# Reading a minibinder interface on a cell wall hydrolase

The target is a cell wall hydrolase from Bacillota.

Target sequence: MAMGDPLPNLPGLTEFDNLDTTDLLARLIYAEASTQSKTGKAGVAWVVSNRVDKNLSEFGGNTYKGVILKTNAFEGMTSSNARQPNTSSTAWSDSVEQALASSRLSNPIGTCLWFVTNTYFASKVIKSGTTEYWNFGAGNNKIVEKKVLGDHTFYRVEGY

Starting minibinder: MTDSQRVVKLVTAMPRPIRQHPKKLGKEIQRKADARGLTFAEQAERKAEELFGKEEARRILEAR

Folding the sequences together gives this model.
């Protein structure tokens, strides 16, 4: 099976179970950041690596597959872009390159563990004085690290 | 063809066990490229040549 070969558009994530890790990570990067620069794509790859290093069950454990396929972890994994990427595009080839390069370059997002679009971040962030908070649904969490790369805001809350 | 496209063609042809470890693969390619004064894509090509031989690596890059 070649990397990026089309998968059926089905509602679950089981179509990804047999992919090698490079293919799976490249599909995630492509789906989440196809229009972003190489550095922005690297940011997505580094969120995955950072979560693997945390090895928390809420992030899917200590494997790339576990992290990437954790239910509701990455909205892009439910998209047709993840299942049927345009493998002739530069967005795809850059995504594969950044899947490989995430370990060889300076980490552009430090220890950030989440990302959203800049517009979504602005619409959801809670500010009190100079402190920013993020509410995942159970109360405010202090943001302790934030990096903006292109159209994405990467962040981490206290306690992680 | 861009360097990224060359890398994709070469890596796509690599054995699945190697592709299971993108961090290890990318780190190895970059470290050897730096030591040899090569680009990442040039070193990826050398790795493909080591795995498949020069003629097959060339065919992979020239295929449409």
């Amino acid at each position: 099976m070649a990397m990026g070969d089309p998968l059926p558009n089905l509602p679950g994530l089981t179509e990804f179970d047999n992919l090698d890790t490079t293919d799976l990570l490249a599909r995630l990067i492509y789906a989440e950041a196809s229009t972003q620069s190489k550095t922005g794509k690297a940011g997505v790859a580094w969120v995955v690596s950072n979560r693997v290093d945390k090895n928390l069950s809420e992030f899917g454990g200590n494997t790339y597959k576990g992290v990437i396929l954790k239910t509701n972890a990455f909205e892009g994994m439910t998209s047709s872009n993840a299942r049927q990427p345009n493998t002739s595009s530069t967005a795809w080839s850059d995504s594969v390159e950044q899947a490989l390069a995430s370990s060889r370059l300076s980490n552009p997002i430090g220890t950030c563990l989440w990302f959203v679009t800049n517009t979504y971040f602005a619409s959801k962030v809670i500010k009190s004085g100079t402190t920013e908070y993020w509410n995942f649904g159970a109360g405010n969490n202090k943001i302790v690290e934030k990096k903006v790369l292109g159209d994405h805001t990467f962040y981490r809350v206290e306690g992680y | 063809m861009t360097d990224s496209q060359r890398v994709v063609k070469l890596v796509t042809a690599m054995p699945r066990p190697i592709r299971q470890h993108p961090k290890k693969l990318g780190k190895e390619i970059q470290r050897k490229a730096d030591a040899r004064g090569l680009t990442f894509a040039e070193q990826a090509e050398r790795k493909a040549e080591e795995l498949f031989g020069k003629e097959e690596a060339r065919r992979i890059l020239e295929a449409r």

Every structure and binding outcome here is predicted, and none has been measured.

## 1. Q20K

What does Q20K do to predicted recognition of the target? Recognition suffers badly. In the binder's second helix, Q20 rests against target D20 and hydrogen-bonds to T21, including its backbone. With lysine, the binder cannot be placed reliably. Lysine adds positive charge and lacks glutamine's hydrogen-bond-accepting oxygen, and either change may matter.

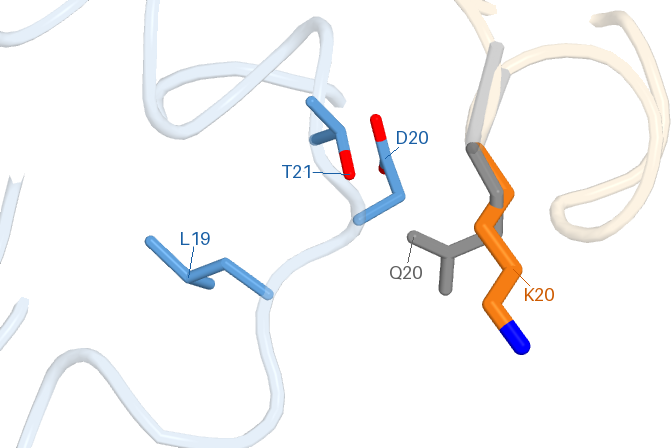
Q20K beside target L19, D20 and T21, with the old side chain gray, the new one orange and target residues blue. The close-ups each come from a single predicted structure, whose polar contacts are dashed; a bond that most other predictions lack is treated as absent in the text.

## 2. R16E

Is the R16E variant a stronger predicted binder than the working design? No, weaker. R16, in helix 2, donates a hydrogen bond to the backbone of target N18. Glutamate cannot do this and only grazes D20, a fellow acid that probably repels it. Binder R19 also loses its bond to the backbone of target M1.

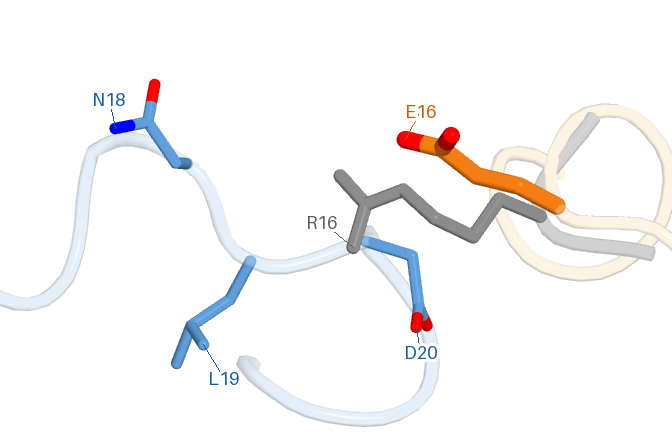
R16E near target N18, L19 and D20.

## 3. F40G

Would you keep F40G or drop it? Drop it; predicted binding falls sharply. F40, in helix 4, lies against target R104, and the variant has no dependable bound arrangement. Glycine removes the aromatic surface and may also loosen the helix.

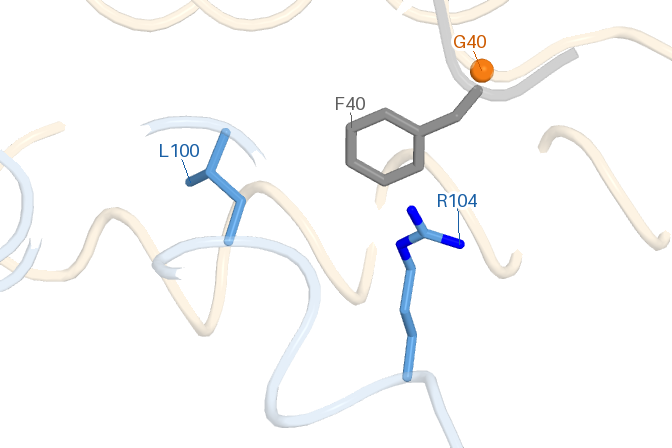
F40G laid onto the earlier design's pose, with target L100 and R104.

## 4. S4D+P22T+L25M

How does S4D+P22T+L25M affect modelled recognition? It suffers greatly. S4, in helix 1, hydrogen-bonds to target D94 and E97. In helix 3, P22 sits against target T21 and T22, and binder L25 against L100. The variant's placement is uncertain. An aspartate facing two acids is a plausible culprit, but the three effects cannot be separated.

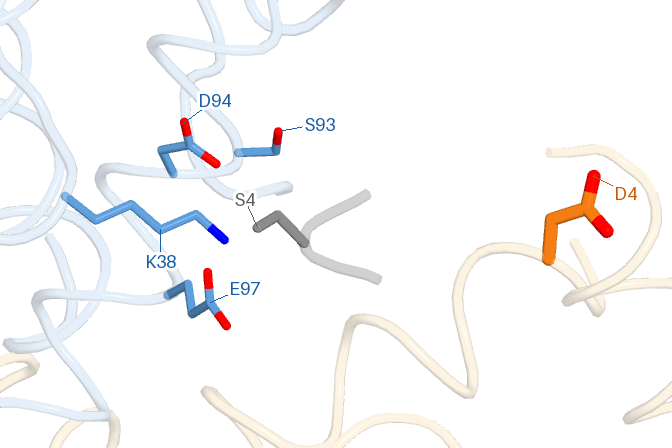
S4D laid onto the earlier design's pose, with target K38, S93, D94 and E97.

## 5. K23A+L25V+F40G

Is K23A+L25V+F40G expected to bind more strongly than the working design? No, far more weakly. K23, in helix 3, touches target S103 and bonds to it through its own backbone, while L25 and F40 meet target L100 and R104. With all three shortened, no convincing complex emerges. F40G did that alone, so the other two remain hard to judge.

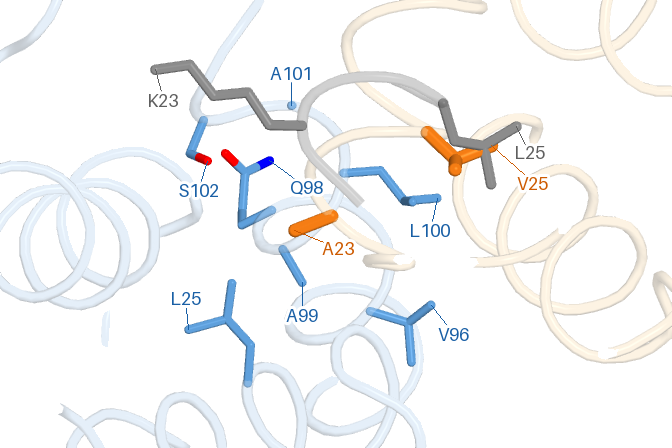
K23A and L25V laid onto the earlier design's pose, near target residues including V96, A99, L100 and S102.

## 6. T12S+R16K+Q20K

Would you keep T12S+R16K+Q20K? Drop it; computed binding is much poorer. T12, in helix 1, contacts target A2, while R16 and Q20 bond to target N18 and T21. The variant finds no reliable position. T12S and R16K are conservative substitutions, but Q20K could account for the loss by itself.

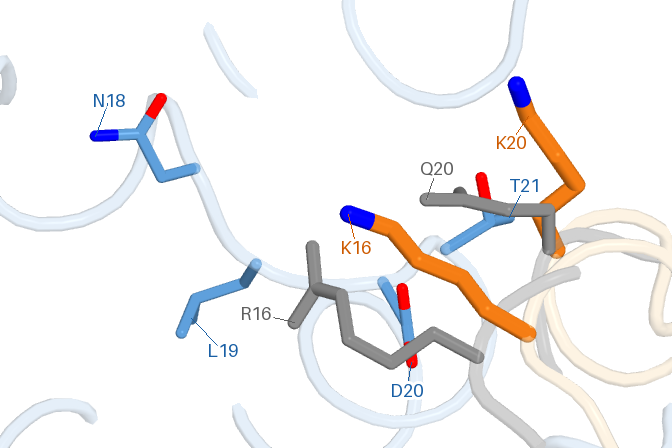
Q20K and R16K beside target N18, L19, D20 and T21.

## 7. Q20E

What happens to predicted recognition with Q20E? It improves, and this becomes the working design. Glutamate retains glutamine's contact with target D20 and its bonds to T21. Binder R16 now also meets D20 and bonds to the L19 backbone, though it approaches the like-charged K65, and binder R19 loses its bond to target M1. Glutamate beats glutamine, which beats lysine, suggesting that this site favors a negatively charged hydrogen-bond acceptor.

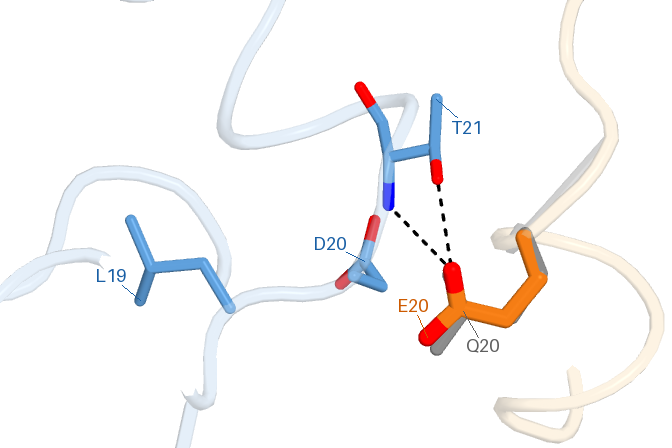
Q20E beside target L19, D20 and T21.

## 8. K54P

Is the K54P variant a stronger predicted binder than the working design? Yes, stronger, so it is carried forward along with E20. Neither residue at this helix 5 position makes lasting contact with the target, so contacts do not explain the gain. Proline restricts the backbone and might steady the binder's fold.

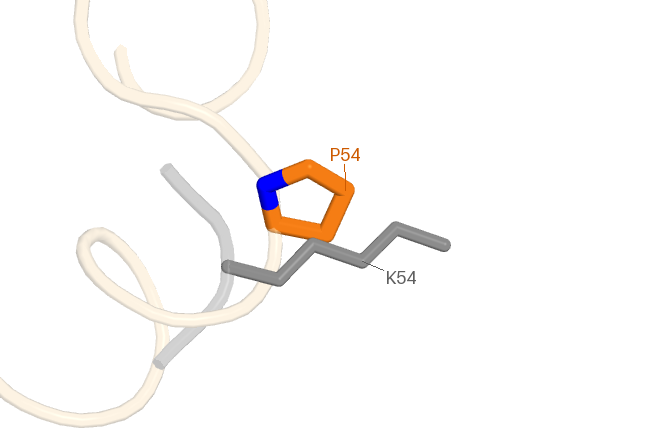
K54P, with no target residue close enough to draw.

## 9. E56R

Would you keep E56R or drop it? Drop it; modelled binding suffers. Both side chains at this helix 5 position stay clear of the target, yet binder F40 loses the contact it has with target L100 in the working design. The charge reversal may subtly rearrange the binder.

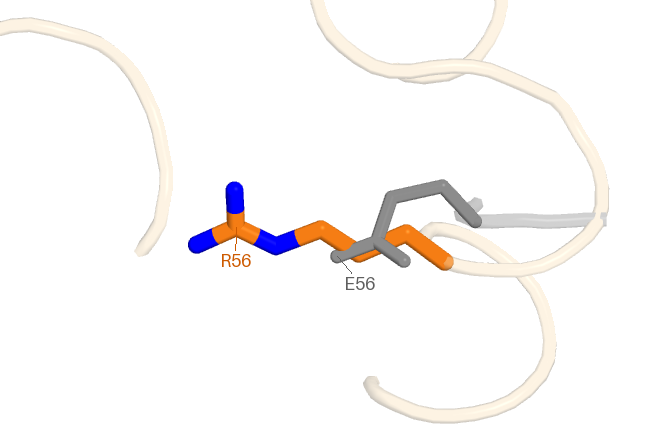
E56R, with no target residue close enough to draw.

## 10. R16K+E20P+K23W

How is recognition expected to respond to R16K+E20P+K23W? It deteriorates sharply. In the working design, R16 bonds to the target backbone at N18 and L19, E20 bonds to T21 and now forms a salt bridge with K65, and K23 bonds to S49 and S103. The variant cannot be positioned with confidence. Proline offers neither a carboxylate nor a backbone NH, and tryptophan is bulky, but no single cause is isolated.

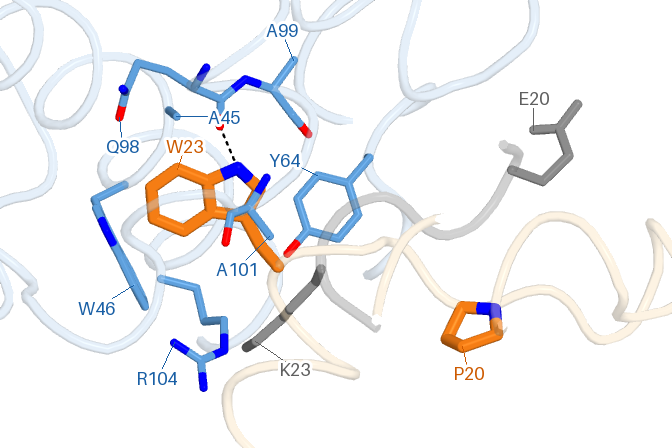
K23W and E20P, with target residues including W46, Y64, A99 and R104.

## 11. F52L

Does F52L make a stronger predicted binder than the working design? No, about equivalent, and F52 stays. Neither side chain at this helix 4 position engages the target steadily. Leucine preserves the hydrophobic character, which may be all the position needs.

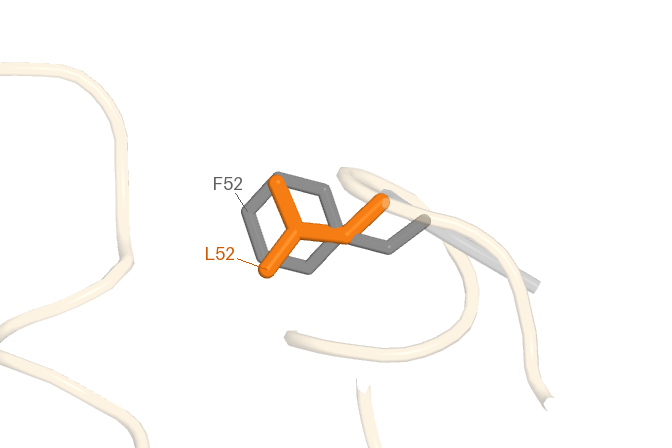
F52L, with no target residue close enough to draw.

## 12. R36A

Would you keep R36A? Drop it; predicted binding declines. This helix 3 position has no persistent target contact as arginine or alanine, so the interface offers no explanation.

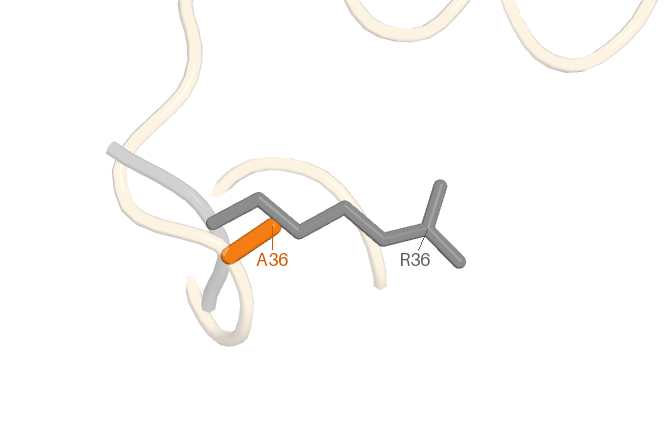
R36A, with no target residue close enough to draw.

## 13. Q5H

What is the effect of Q5H on computed recognition? Recognition suffers. Q5, in helix 1, brushes target S88 and S93, whereas histidine brushes only S93. The rigid ring may fit this edge less well, though such faint contacts are thin evidence.

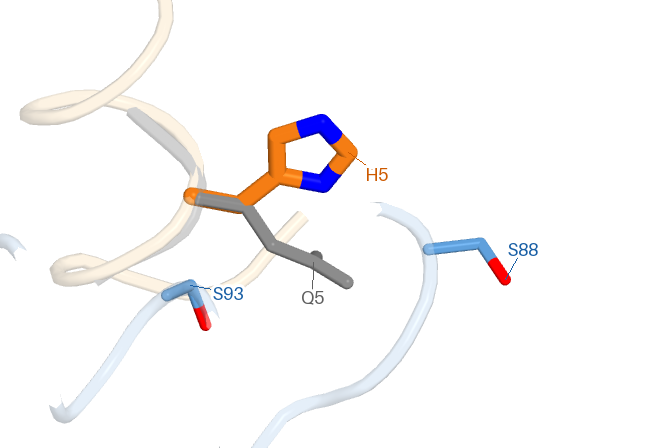
Q5H near target S88 and S93.

## 14. K23R

Is K23R predicted to outbind the working design? No, they are about level, and K23 stays. Arginine retains the contacts with target S103 and trades lysine's hydrogen bond to S49 for a salt bridge with D53 and a hydrogen bond to Y64. Either long, positive side chain seems to suit this polar patch, and additional bonds need not bring a gain.

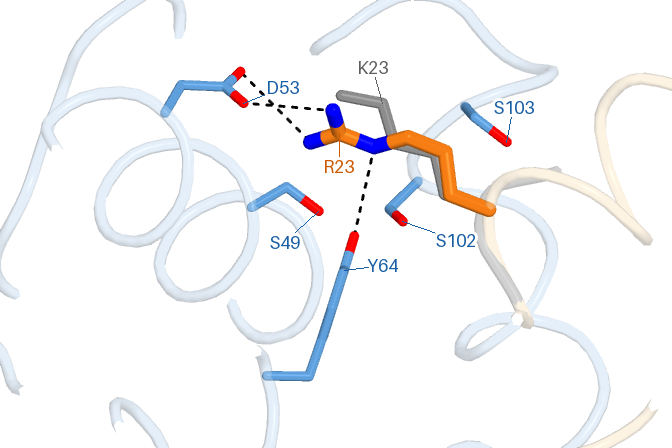
K23R among target S49, D53, Y64, S102 and S103.

## 15. R16N+R19Y+Q30Y

Would you keep R16N+R19Y+Q30Y or drop it? Drop it; expected binding falls steeply. R16 bonds to the target's N18 and L19 backbone. R19, also in helix 2, forms a salt bridge with D20 and uses its backbone to bond to T22. Q30, in helix 3, hydrogen-bonds to target R104. The variant yields no trustworthy complex. Removing both arginines beside D20 is probably costly, although Q30Y may contribute.

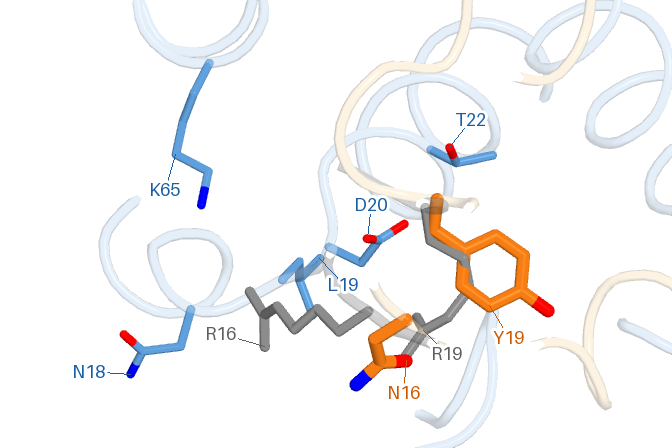
R19Y and R16N near target N18, L19, D20, T22 and K65.

## 16. E20Q

What does E20Q do to modelled recognition? It suffers greatly. Glutamine preserves the bonds to target T21 but cannot form the salt bridge with K65. Binder R16 loses its contacts with target L19 and D20 and moves away from K65, while binder R19 regains its bond to M1. With the T21 bonds intact, the loss points to the value of the negative charge, which may also help position R16.

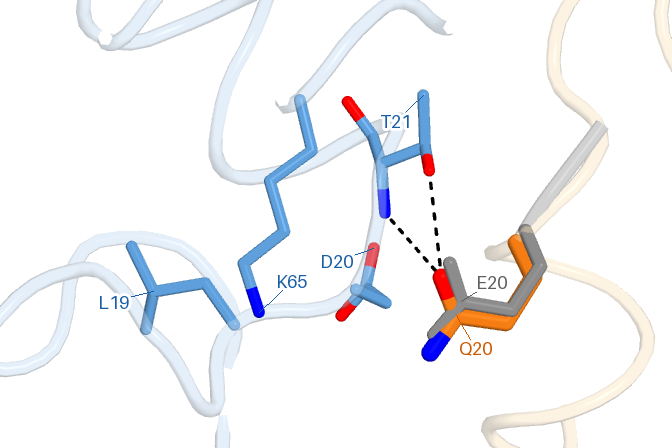
E20Q beside target L19, D20, T21 and K65.

## 17. V8A+R31S+R36A

Is V8A+R31S+R36A a stronger predicted binder than the working design? Yes, much stronger, and all three substitutions are kept. In helix 1, A8 meets target S93 and V96 just as valine did, but its neighbors shift. Binder V7 gains contact with target E97, V11 moves from M3 to V96, T12 moves from A2 to M3, and S4 loses its hydrogen bond to E97.

The smaller alanine may let this helix settle differently, since positions 31 and 36, in helix 3, make no sustained target contact before or after. Still, no substitution can take individual credit. R36A was unfavorable alone, so its partners either outweigh or alter its effect.

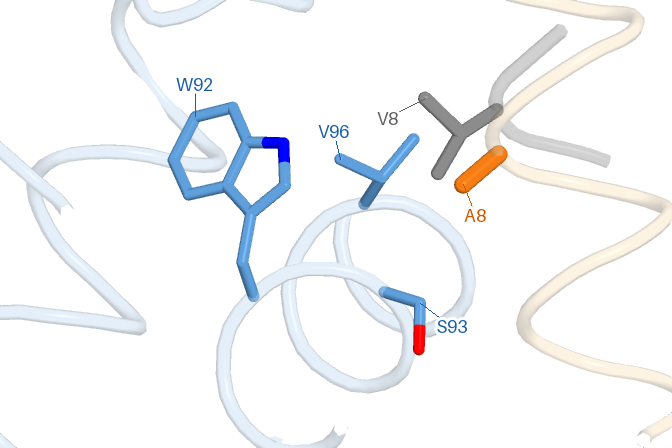
V8A beside target W92, S93 and V96.

## What the target favors

The best design combines V8A+Q20E+R31S+R36A+K54P. It has a confidently modelled interface and is predicted to bind far better than the starting minibinder.

Final sequence: MTDSQRVAKLVTAMPRPIREHPKKLGKEIQSKADAAGLTFAEQAERKAEELFGPEEARRILEAR

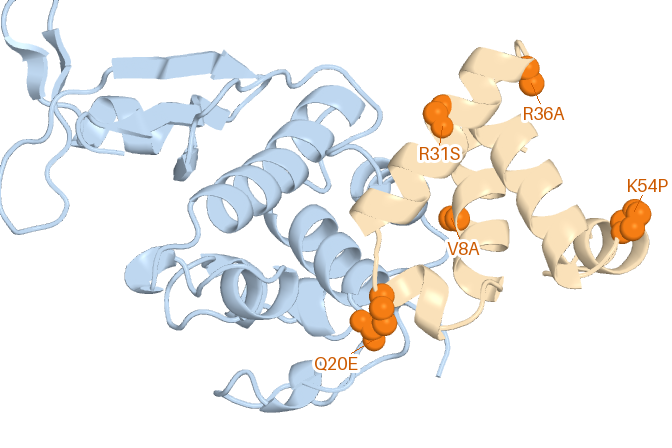
The final complex, with the target pale blue, the binder pale orange and side chains that differ from the start as orange spheres.

The predictions favor a charged, hydrogen-bonding helix 2 against the target's N18 to T22 stretch. The clearest preference is glutamate at binder position 20, which bonds to T21 and pairs with K65. Arginine at 16 reaches the target backbone, and R19 pairs with target D20, although R19 was never changed alone. Binder position 23 accepts lysine or arginine near target D53 and S103.

Nonpolar contacts complete the interface. Binder F40 covers target L100 and R104, with binder L25 and Q30 alongside. Helix 1 presents small or hydrophobic residues (S4, V7, A8, V11 and T12) to target S93, D94, V96, E97 and M3, though the evidence for those side chains comes only from contacts and combined substitutions. Away from the target, proline is favored at 54.

The predictions argue against lysine or glutamine at binder position 20, glutamate at 16, glycine at 40, histidine at 5 and arginine at 56. They also advise caution with R36A on its own and with replacing several polar anchors at once.